Mutating a nanobody against a Roadblock/LAMTOR2 domain protein

The starting design is a 123-residue nanobody that sits against a helical stretch of its target and the strand beside it. The target is a Roadblock/LAMTOR2 domain-containing protein from Lymnaeoidea. Every structure and binding outcome here is computed, not measured.

Target sequence: MADDMLRSSLECLLEMLLQRGKVSQAFVATVQGEILAKTSGLHVKEQDVMTIVCCLTSSYQGVTRITLFTIAYQCFKLVQSSTLVGRADNSIFVALQGKQTIIVGFAHPSFPGSCIREIQELSQALSQRGL

Starting nanobody: QVQLVESGGGLVQAGGSLRLSCAASGSISSFFRMGWYRQAPGKERELVAAIIGGTTIYYADSVKGRFTISRDNAKNTVYLQMNSLKPEDTAVYYCNFFAVLEDPNYITAYPYWGKGTPVTVSS

Modelled complex:
């Protein structure tokens, strides 16, 4: 099926992302909440995706909090509101919304800039593939 | 608490039509996503159609052009008009709403599910 080939391709891209050492876990999902691909060992659920999508698409620009995997993240949007950054004691995430996908990466808090750059680069690669 | 009540399922011949409805009751009035899943015997459930953020509409490729999702803004009710039904559409159809739960400085999306309404399309 075309969807199975897409998933395999995305999983390969995500594993290559992890090999660069700046992102520890990642996933790609749709704005309707479907998980298209995820890194091994990540236990992301549709509810987690929908929480992130809700935050990304909200007109609210202030600081808010969301809980993922029992971890409370303090979250804010970067300029232009296409990127959500969440920060907790031992983890950060970066969520970037494209036209049809949401890309989310997780990293240690010591690498916030590197995580953002890695997720931005992946977003450009997906955009070139029509995602 | 929110309760979702589906109606409109049943037995229909191929080529026929059914209209499913799902009404939400309870104290939550804000839903970020409202939609329909289906699950055929021996298969994983799949998202069939959804309204996201009040304006974005999604359809699975297998139903595009045949199914139409709509809502009644006044009643917290969502409908699925299913036309040109095929035996492959035979499944239990589940209403699914994601509520936005906001409590000082927190946002979460929480899913509510209906009990399901069976649809059988005979050849």
């Amino acid at each position: 099926m075309a969807d199975d080939m897409l998933r395999s391709s995305l999983e390969c891209l995500l594993e290559m992302l992890l090999q660069r050492g700046k992102v520890s876990q990642a996933f790609v999902a749709t704005v309707q909440g479907e998980i298209l691909a995820k890194t091994s060992g990540l236990h992301v659920k549709e509810q987690d995706v929908m929480t992130i999508v809700c935050c990304l698409t909200s007109s609210y620009q202030g600081v808010t909090r969301i809980t993922l995997f029992t971890i409370a993240y303090q979250c804010f949007k970067l300029v232009q509101s296409s990127t959500l950054v969440g920060r907790a004691d031992n983890s950060i995430f970066v969520a970037l919304q494209g036209k049809q996908t949401i890309i989310v990466g997780f990293a240690h808090p010591s690498f916030p800039g590197s995580c953002i750059r890695e997720i931005q680069e992946l977003s450009q690669a997906l955009s070139q593939r029509g995602l | 608490q929110v309760q979702l009540v589906e109606s409109g399922g049943g037995l229909v011949q191929a080529g026929g039509s059914l209209r499913l409805s799902c009404a939400a009751s309870g104290s939550i009035s804000s839903f970020f996503r409202m939609g329909w899943y289906r699950q055929a015997p021996g298969k994983e459930r799949e998202l069939v159609a959804a309204i996201i953020g009040g304006t974005t509409i999604y359809y699975a490729d297998s139903v595009k052009g045949r199914f139409t999702i709509s809502r009644d803004n006044a009643k917290n009710t969502v409908y699925l008009q299913m036309n040109s039904l095929k035996p492959e559409d035979t499944a239990v159809y589940y209403c699914n709403f994601f509520a936005v739960l906001e409590d000082p400085n927190y946002i979460t999306a929480y899913p509510y599910w209906g009990k399901g309404t069976p649809v059988t399309v005979s050849s």

Numbering runs sequentially along each chain, without an antibody scheme, and residues are the nanobody's unless marked as the target's. In CDR1, Phe32 lies on the target helix and Arg33 forms a salt bridge with target Glu46. Framework Tyr37 hydrogen bonds to that glutamate, while Leu47 and CDR2's Ile52 and Tyr58 surround target Gln32. CDR3 meets the helix through Phe98, Val100, Ala109 and Pro111, and the strand through residues 105 to 107. Each trial is compared with the parent, the best design so far.

What happens to binding with Phe98Leu/Pro111Gln? Predicted binding drops sharply, and no reliable complex emerges. In the parent, Phe98 covers target Glu46, Gln47 and Met50, and Pro111 rests against target Gln47. Leucine offers less surface and glutamine loosens the backbone, so either could be responsible.

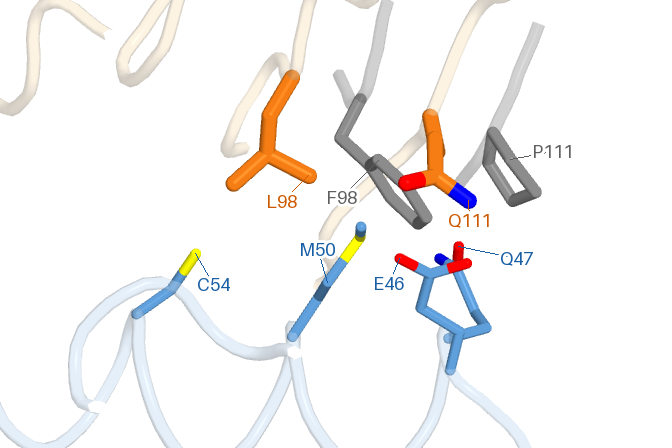
Phe98Leu/Pro111Gln near target Glu46, Gln47, Met50 and Cys54, with old side chains gray, new ones orange and target residues blue. Throughout, dashed lines are the polar contacts of just the one model drawn; the text counts only contacts that most of the models share.

What does Val100Pro/Tyr110Ala do to affinity? It reduces predicted affinity. Proline still meets target Cys54, and alanine grazes target Gln47 as tyrosine did. The contacts do not explain the loss, though either change might disturb the shape of CDR3.

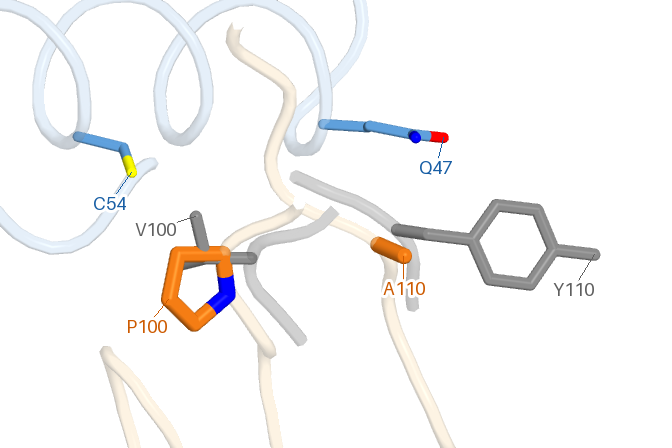
Val100Pro/Tyr110Ala beside target Gln47 and Cys54.

Does Phe32Trp/Pro111Asp retain, exceed or fall short of the parent's binding? It falls far short in the prediction, with no dependable placement. Tryptophan may crowd the spot Phe32 fills against target Met50, Val53 and Cys54, or aspartate may sit poorly near the acidic target Glu46.

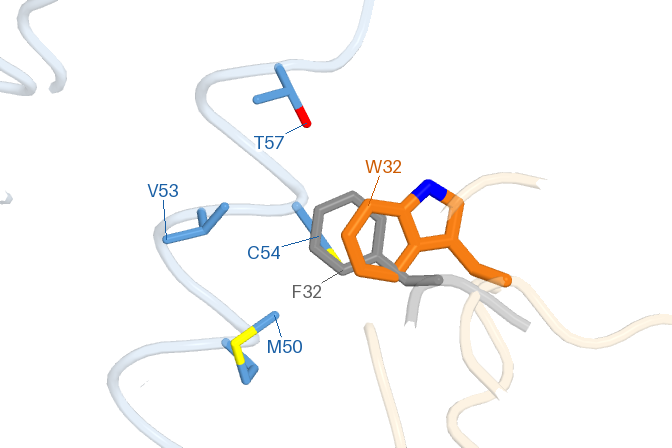
Phe32Trp with target Met50, Val53, Cys54 and Thr57.

Say we introduce Tyr106Trp/Ala109Gln: gain, loss or no real change? A large predicted loss, with the docking left uncertain. Tyr106 lies along target Arg65, while Ala109 touches target Met50 and hydrogen bonds through its backbone to target Gln47 and Thr51. A long polar glutamine may not fit so close to the helix, but the tryptophan could also be at fault.

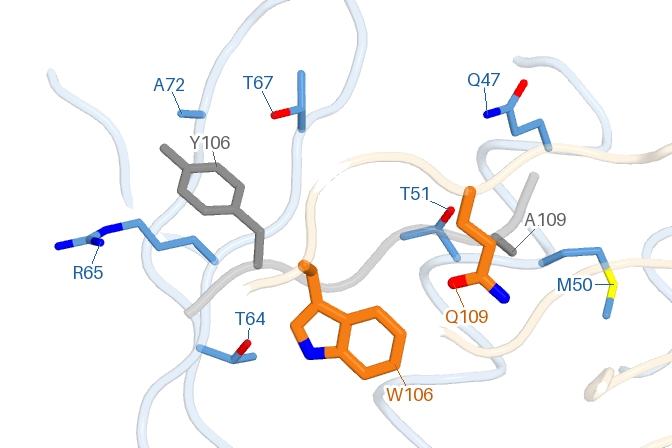
Tyr106Trp/Ala109Gln among target Gln47, Met50, Thr51 and Arg65.

Does Phe98Leu/Thr108Glu gain or lose affinity? It is predicted to lose a great deal, and its position is unresolved. Thr108 only brushes target Gln47 and Thr51. Suspicion falls on the second removal of the Phe98 ring, although the added charge may matter too.

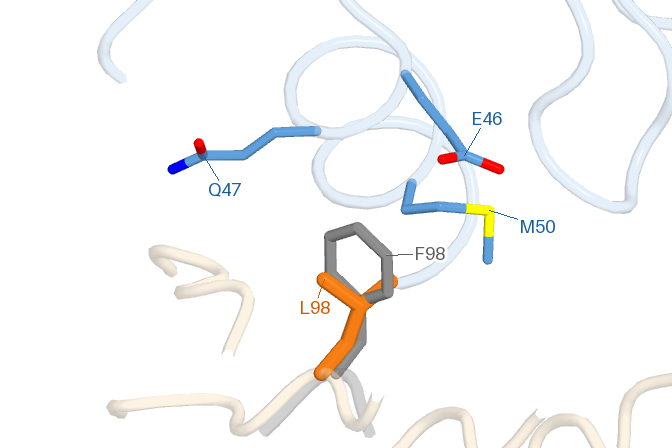
Phe98Leu facing target Glu46, Gln47 and Met50.

What happens with Gly53Arg in CDR2? Predicted binding stays about level. Glycine has no consistent contact, and arginine just skims target Val53 and Thr57, suggesting room for a long side chain but little grip. The starting design remains the parent.

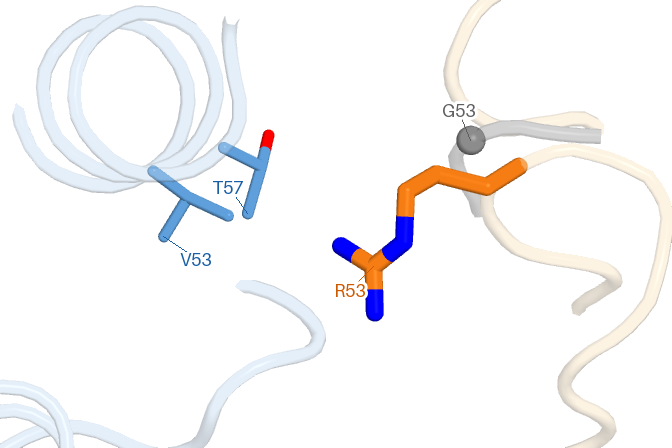
Gly53Arg near target Val53 and Thr57.

What does Ile107Ala/Pro111His do to affinity? It greatly reduces predicted affinity, leaving no trustworthy complex. Ile107 nestles against target Cys55 and Thr64 and pairs its backbone with target Arg65. Alanine could keep that pairing but would fill much less space, while histidine removes the proline ring beside target Gln47.

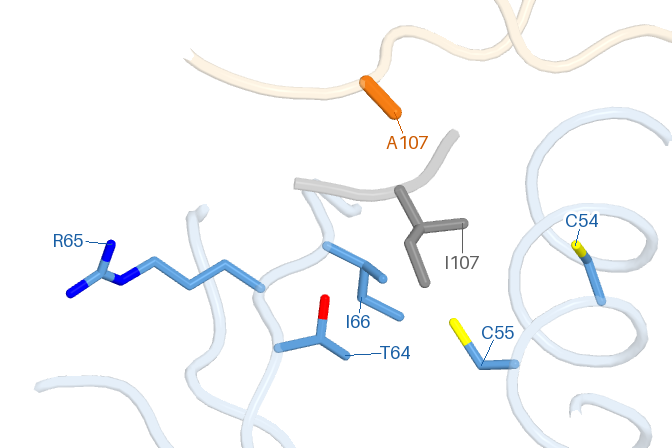
Ile107Ala with target Cys54, Cys55, Thr64, Arg65 and Ile66.

Does Arg33Tyr/Tyr110Lys retain, exceed or fall short of the parent's binding? It is predicted to fall far short, without a settled binding mode. Besides its salt bridge, Arg33 hydrogen bonds to the backbone of target Gln32 and leans on target Met50. Tyrosine cannot supply the charge, a likelier cause than the change at 110, which hardly contacts the target.

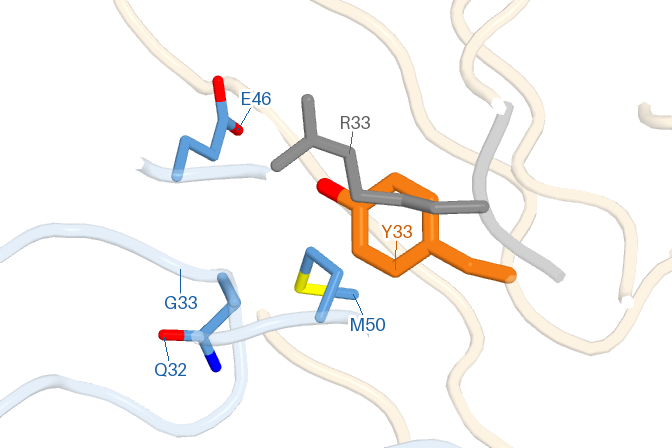
Arg33Tyr near target Gln32, Glu46 and Met50.

Say we make Ile52Lys/Ile107Asp: gain, loss or no real change? A large loss in the model, which cannot place the nanobody reliably. Both mutations put charge where a hydrophobic side chain meets the target, at target Gln32 and target Cys55 respectively. Shedding water from either charge would probably be costly.

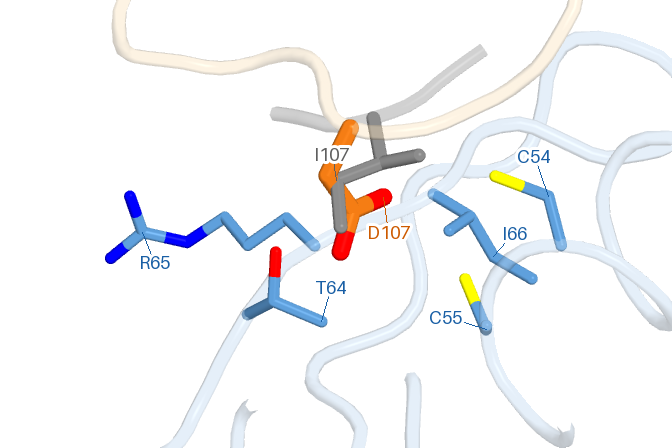
Ile107Asp with target Cys54, Cys55, Thr64, Arg65 and Ile66.

Does Ala109Val gain or lose affinity? It gains predicted affinity and becomes the parent. Valine keeps the backbone hydrogen bond to target Gln47 and the contact with target Met50, and now presses against target Thr51 and Cys54. The hydrogen bond to target Thr51 and Val100's contact with target Cys54 drop out, but a compact hydrophobic branch apparently fills this space well enough to compensate.

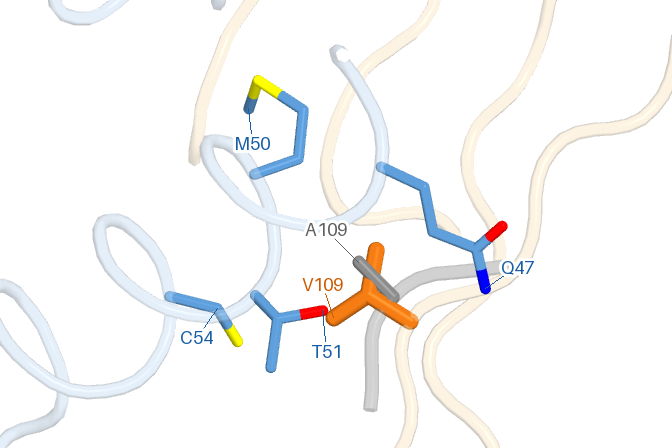
Ala109Val against target Gln47, Met50, Thr51 and Cys54.

What happens with Arg33Lys/Tyr58Trp? Predicted binding holds roughly steady, so neither mutation is kept. Lysine reproduces arginine's contacts, including the salt bridge to target Glu46, and tryptophan takes over against target Gln32. Val100 regains target Cys54 while Val109 loses target Met50. Preserving positive charge and an aromatic ring seems sufficient here.

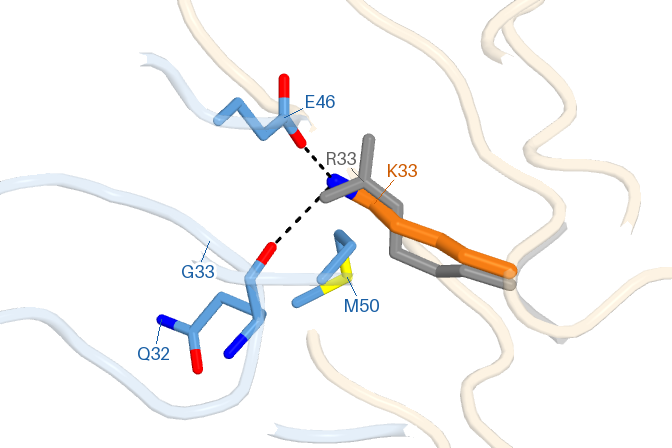
Arg33Lys near target Gln32, Glu46 and Met50.

What does Phe32Leu/Gly53Arg do to affinity? It raises predicted affinity, and both mutations pass into the parent. Leucine keeps target Met50 and Cys54 but gives up target Val53. Arg53 now lies against target Thr57, hydrogen bonding to it and to the backbone of target Cys54, and Val100 again touches that cysteine. Arginine did little in the starting design, so the smaller Leu32, or the Val109 now present, may help it settle.

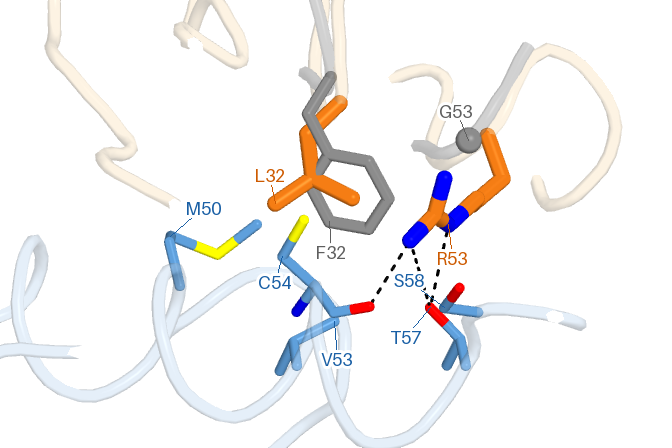
Phe32Leu/Gly53Arg along target Met50, Val53, Cys54 and Thr57.

Does Arg33Asn/Arg53Tyr retain, exceed or fall short of the parent's binding? The prediction puts it far short, with no convincing arrangement. Short, neutral asparagine cannot form the salt bridge to target Glu46, and rigid tyrosine is unlikely to copy Arg53's hydrogen bonds to target Cys54 and Thr57. Their effects cannot be separated.

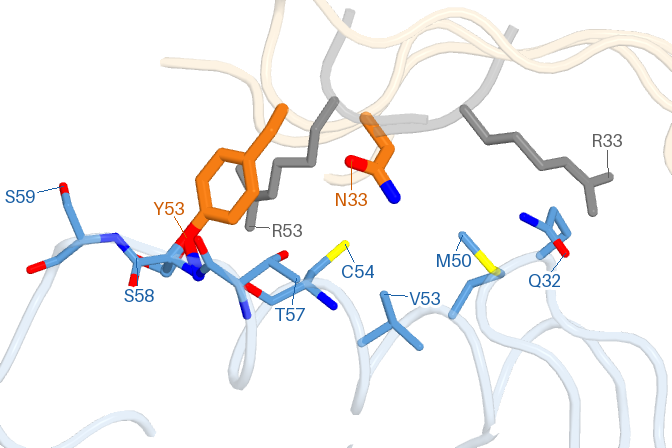
Arg33Asn/Arg53Tyr with target Gln32, Met50, Cys54 and Thr57.

Say we introduce Phe98Val: gain, loss or no real change? A large predicted loss, and the complex is no longer well defined. This single mutation isolates position 98. Valine is probably too short to span target Glu46, Gln47 and Met50, and a need for the broad ring also fits both leucine trials.

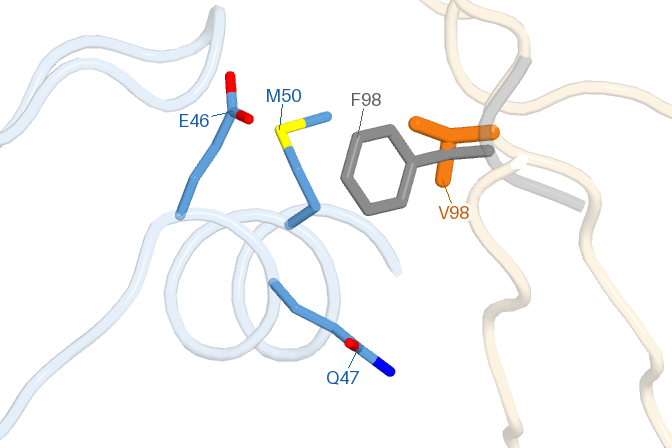
Phe98Val facing target Glu46, Gln47 and Met50.

Does Arg33Glu/Tyr106Lys gain or lose affinity? It loses heavily in the prediction, with no credible docking. Glutamate would face target Glu46, and lysine replaces a tyrosine that lies along target Arg65 and, in this parent, hydrogen bonds to target Thr67. Like charges could repel at both sites.

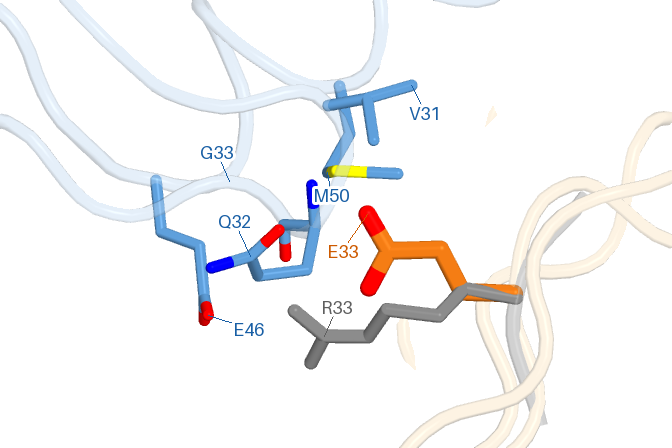
Arg33Glu near target Gln32, Glu46 and Met50.

What happens with Arg53Gly/Asn105Gly? Predicted binding decreases. Gly105 keeps the backbone pairing with target Arg65, but Gly53 loses arginine's hold on target Cys54 and Thr57. Those missing contacts are the visible explanation, though a more flexible CDR3 may contribute.

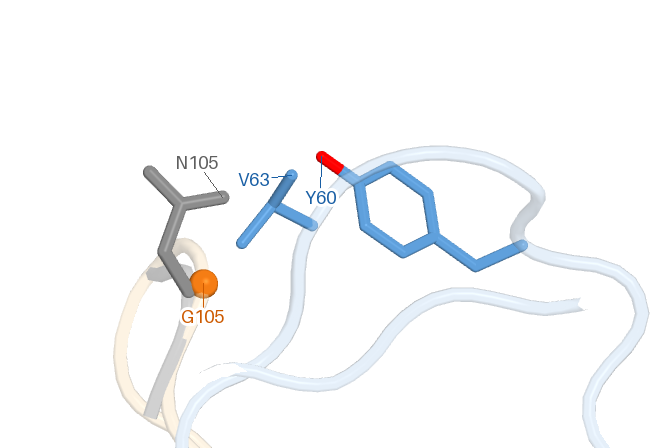
Asn105Gly beside target Tyr60 and Val63.

What does Thr56Ile/Val100Ile do to affinity? It raises predicted affinity, and both mutations are kept. In CDR2, Ile56 rests firmly on target Val31, which threonine only grazed. Ile100 stays against target Cys54, and Tyr106 gains a hydrogen bond to target Arg65. Extra hydrophobic surface plausibly helps, but neither mutation can take the credit alone.

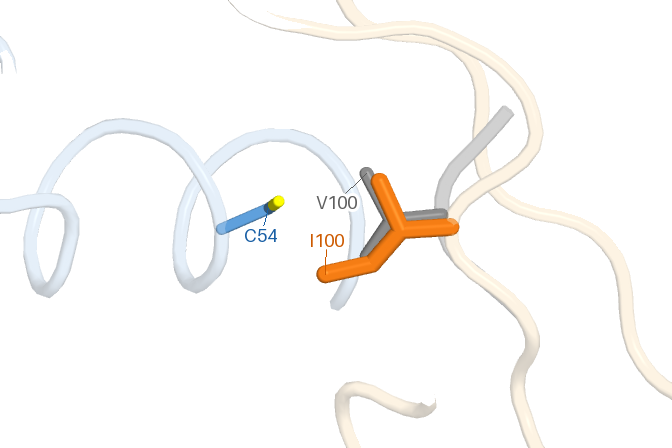
Val100Ile beside target Cys54.

This last variant is the best overall, carrying Phe32Leu/Gly53Arg/Thr56Ile/Val100Ile/Ala109Val. It is predicted to bind far better than the start, with a confidently modelled interface.

Final nanobody: QVQLVESGGGLVQAGGSLRLSCAASGSISSFLRMGWYRQAPGKERELVAAIIRGTIIYYADSVKGRFTISRDNAKNTVYLQMNSLKPEDTAVYYCNFFAILEDPNYITVYPYWGKGTPVTVSS

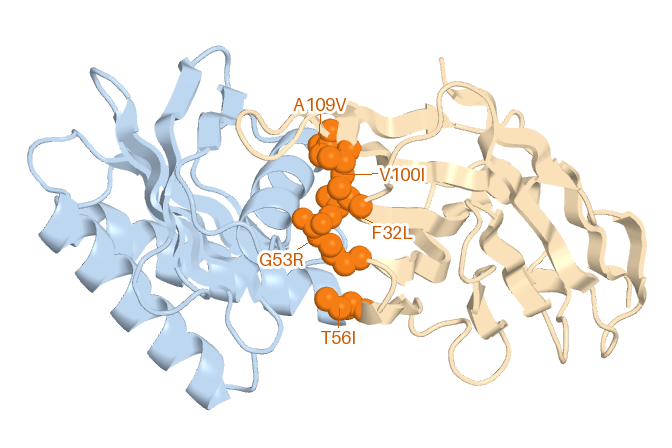
The final complex, with the target pale blue, the nanobody pale orange and side chains that differ from the start as orange spheres.

Against this target, the predictions favor hydrophobic cover of the helix around target Met50 and Cys54. The clearest single results support phenylalanine at 98 and valine at 109, joined in the best design by Leu32, Ile100 and Ile107. They also favor arginine or lysine at 33, facing target Glu46 alongside Tyr37, and arginine at 53 where it can reach target Thr57. On the target's loop, Ile56 covers Val31, while the nanobody's Leu47, Ile52 and an aromatic residue at 58 surround target Gln32. The backbone of residues 105 and 107 stays paired with target Arg65, with Tyr106 alongside.

The change most clearly disfavored is shrinking Phe98. Variants that remove the positive charge at 33, shrink or charge Ile107, or replace Tyr106 or Pro111 also fare badly in the predictions, but each carries a second mutation, so those warnings are less certain.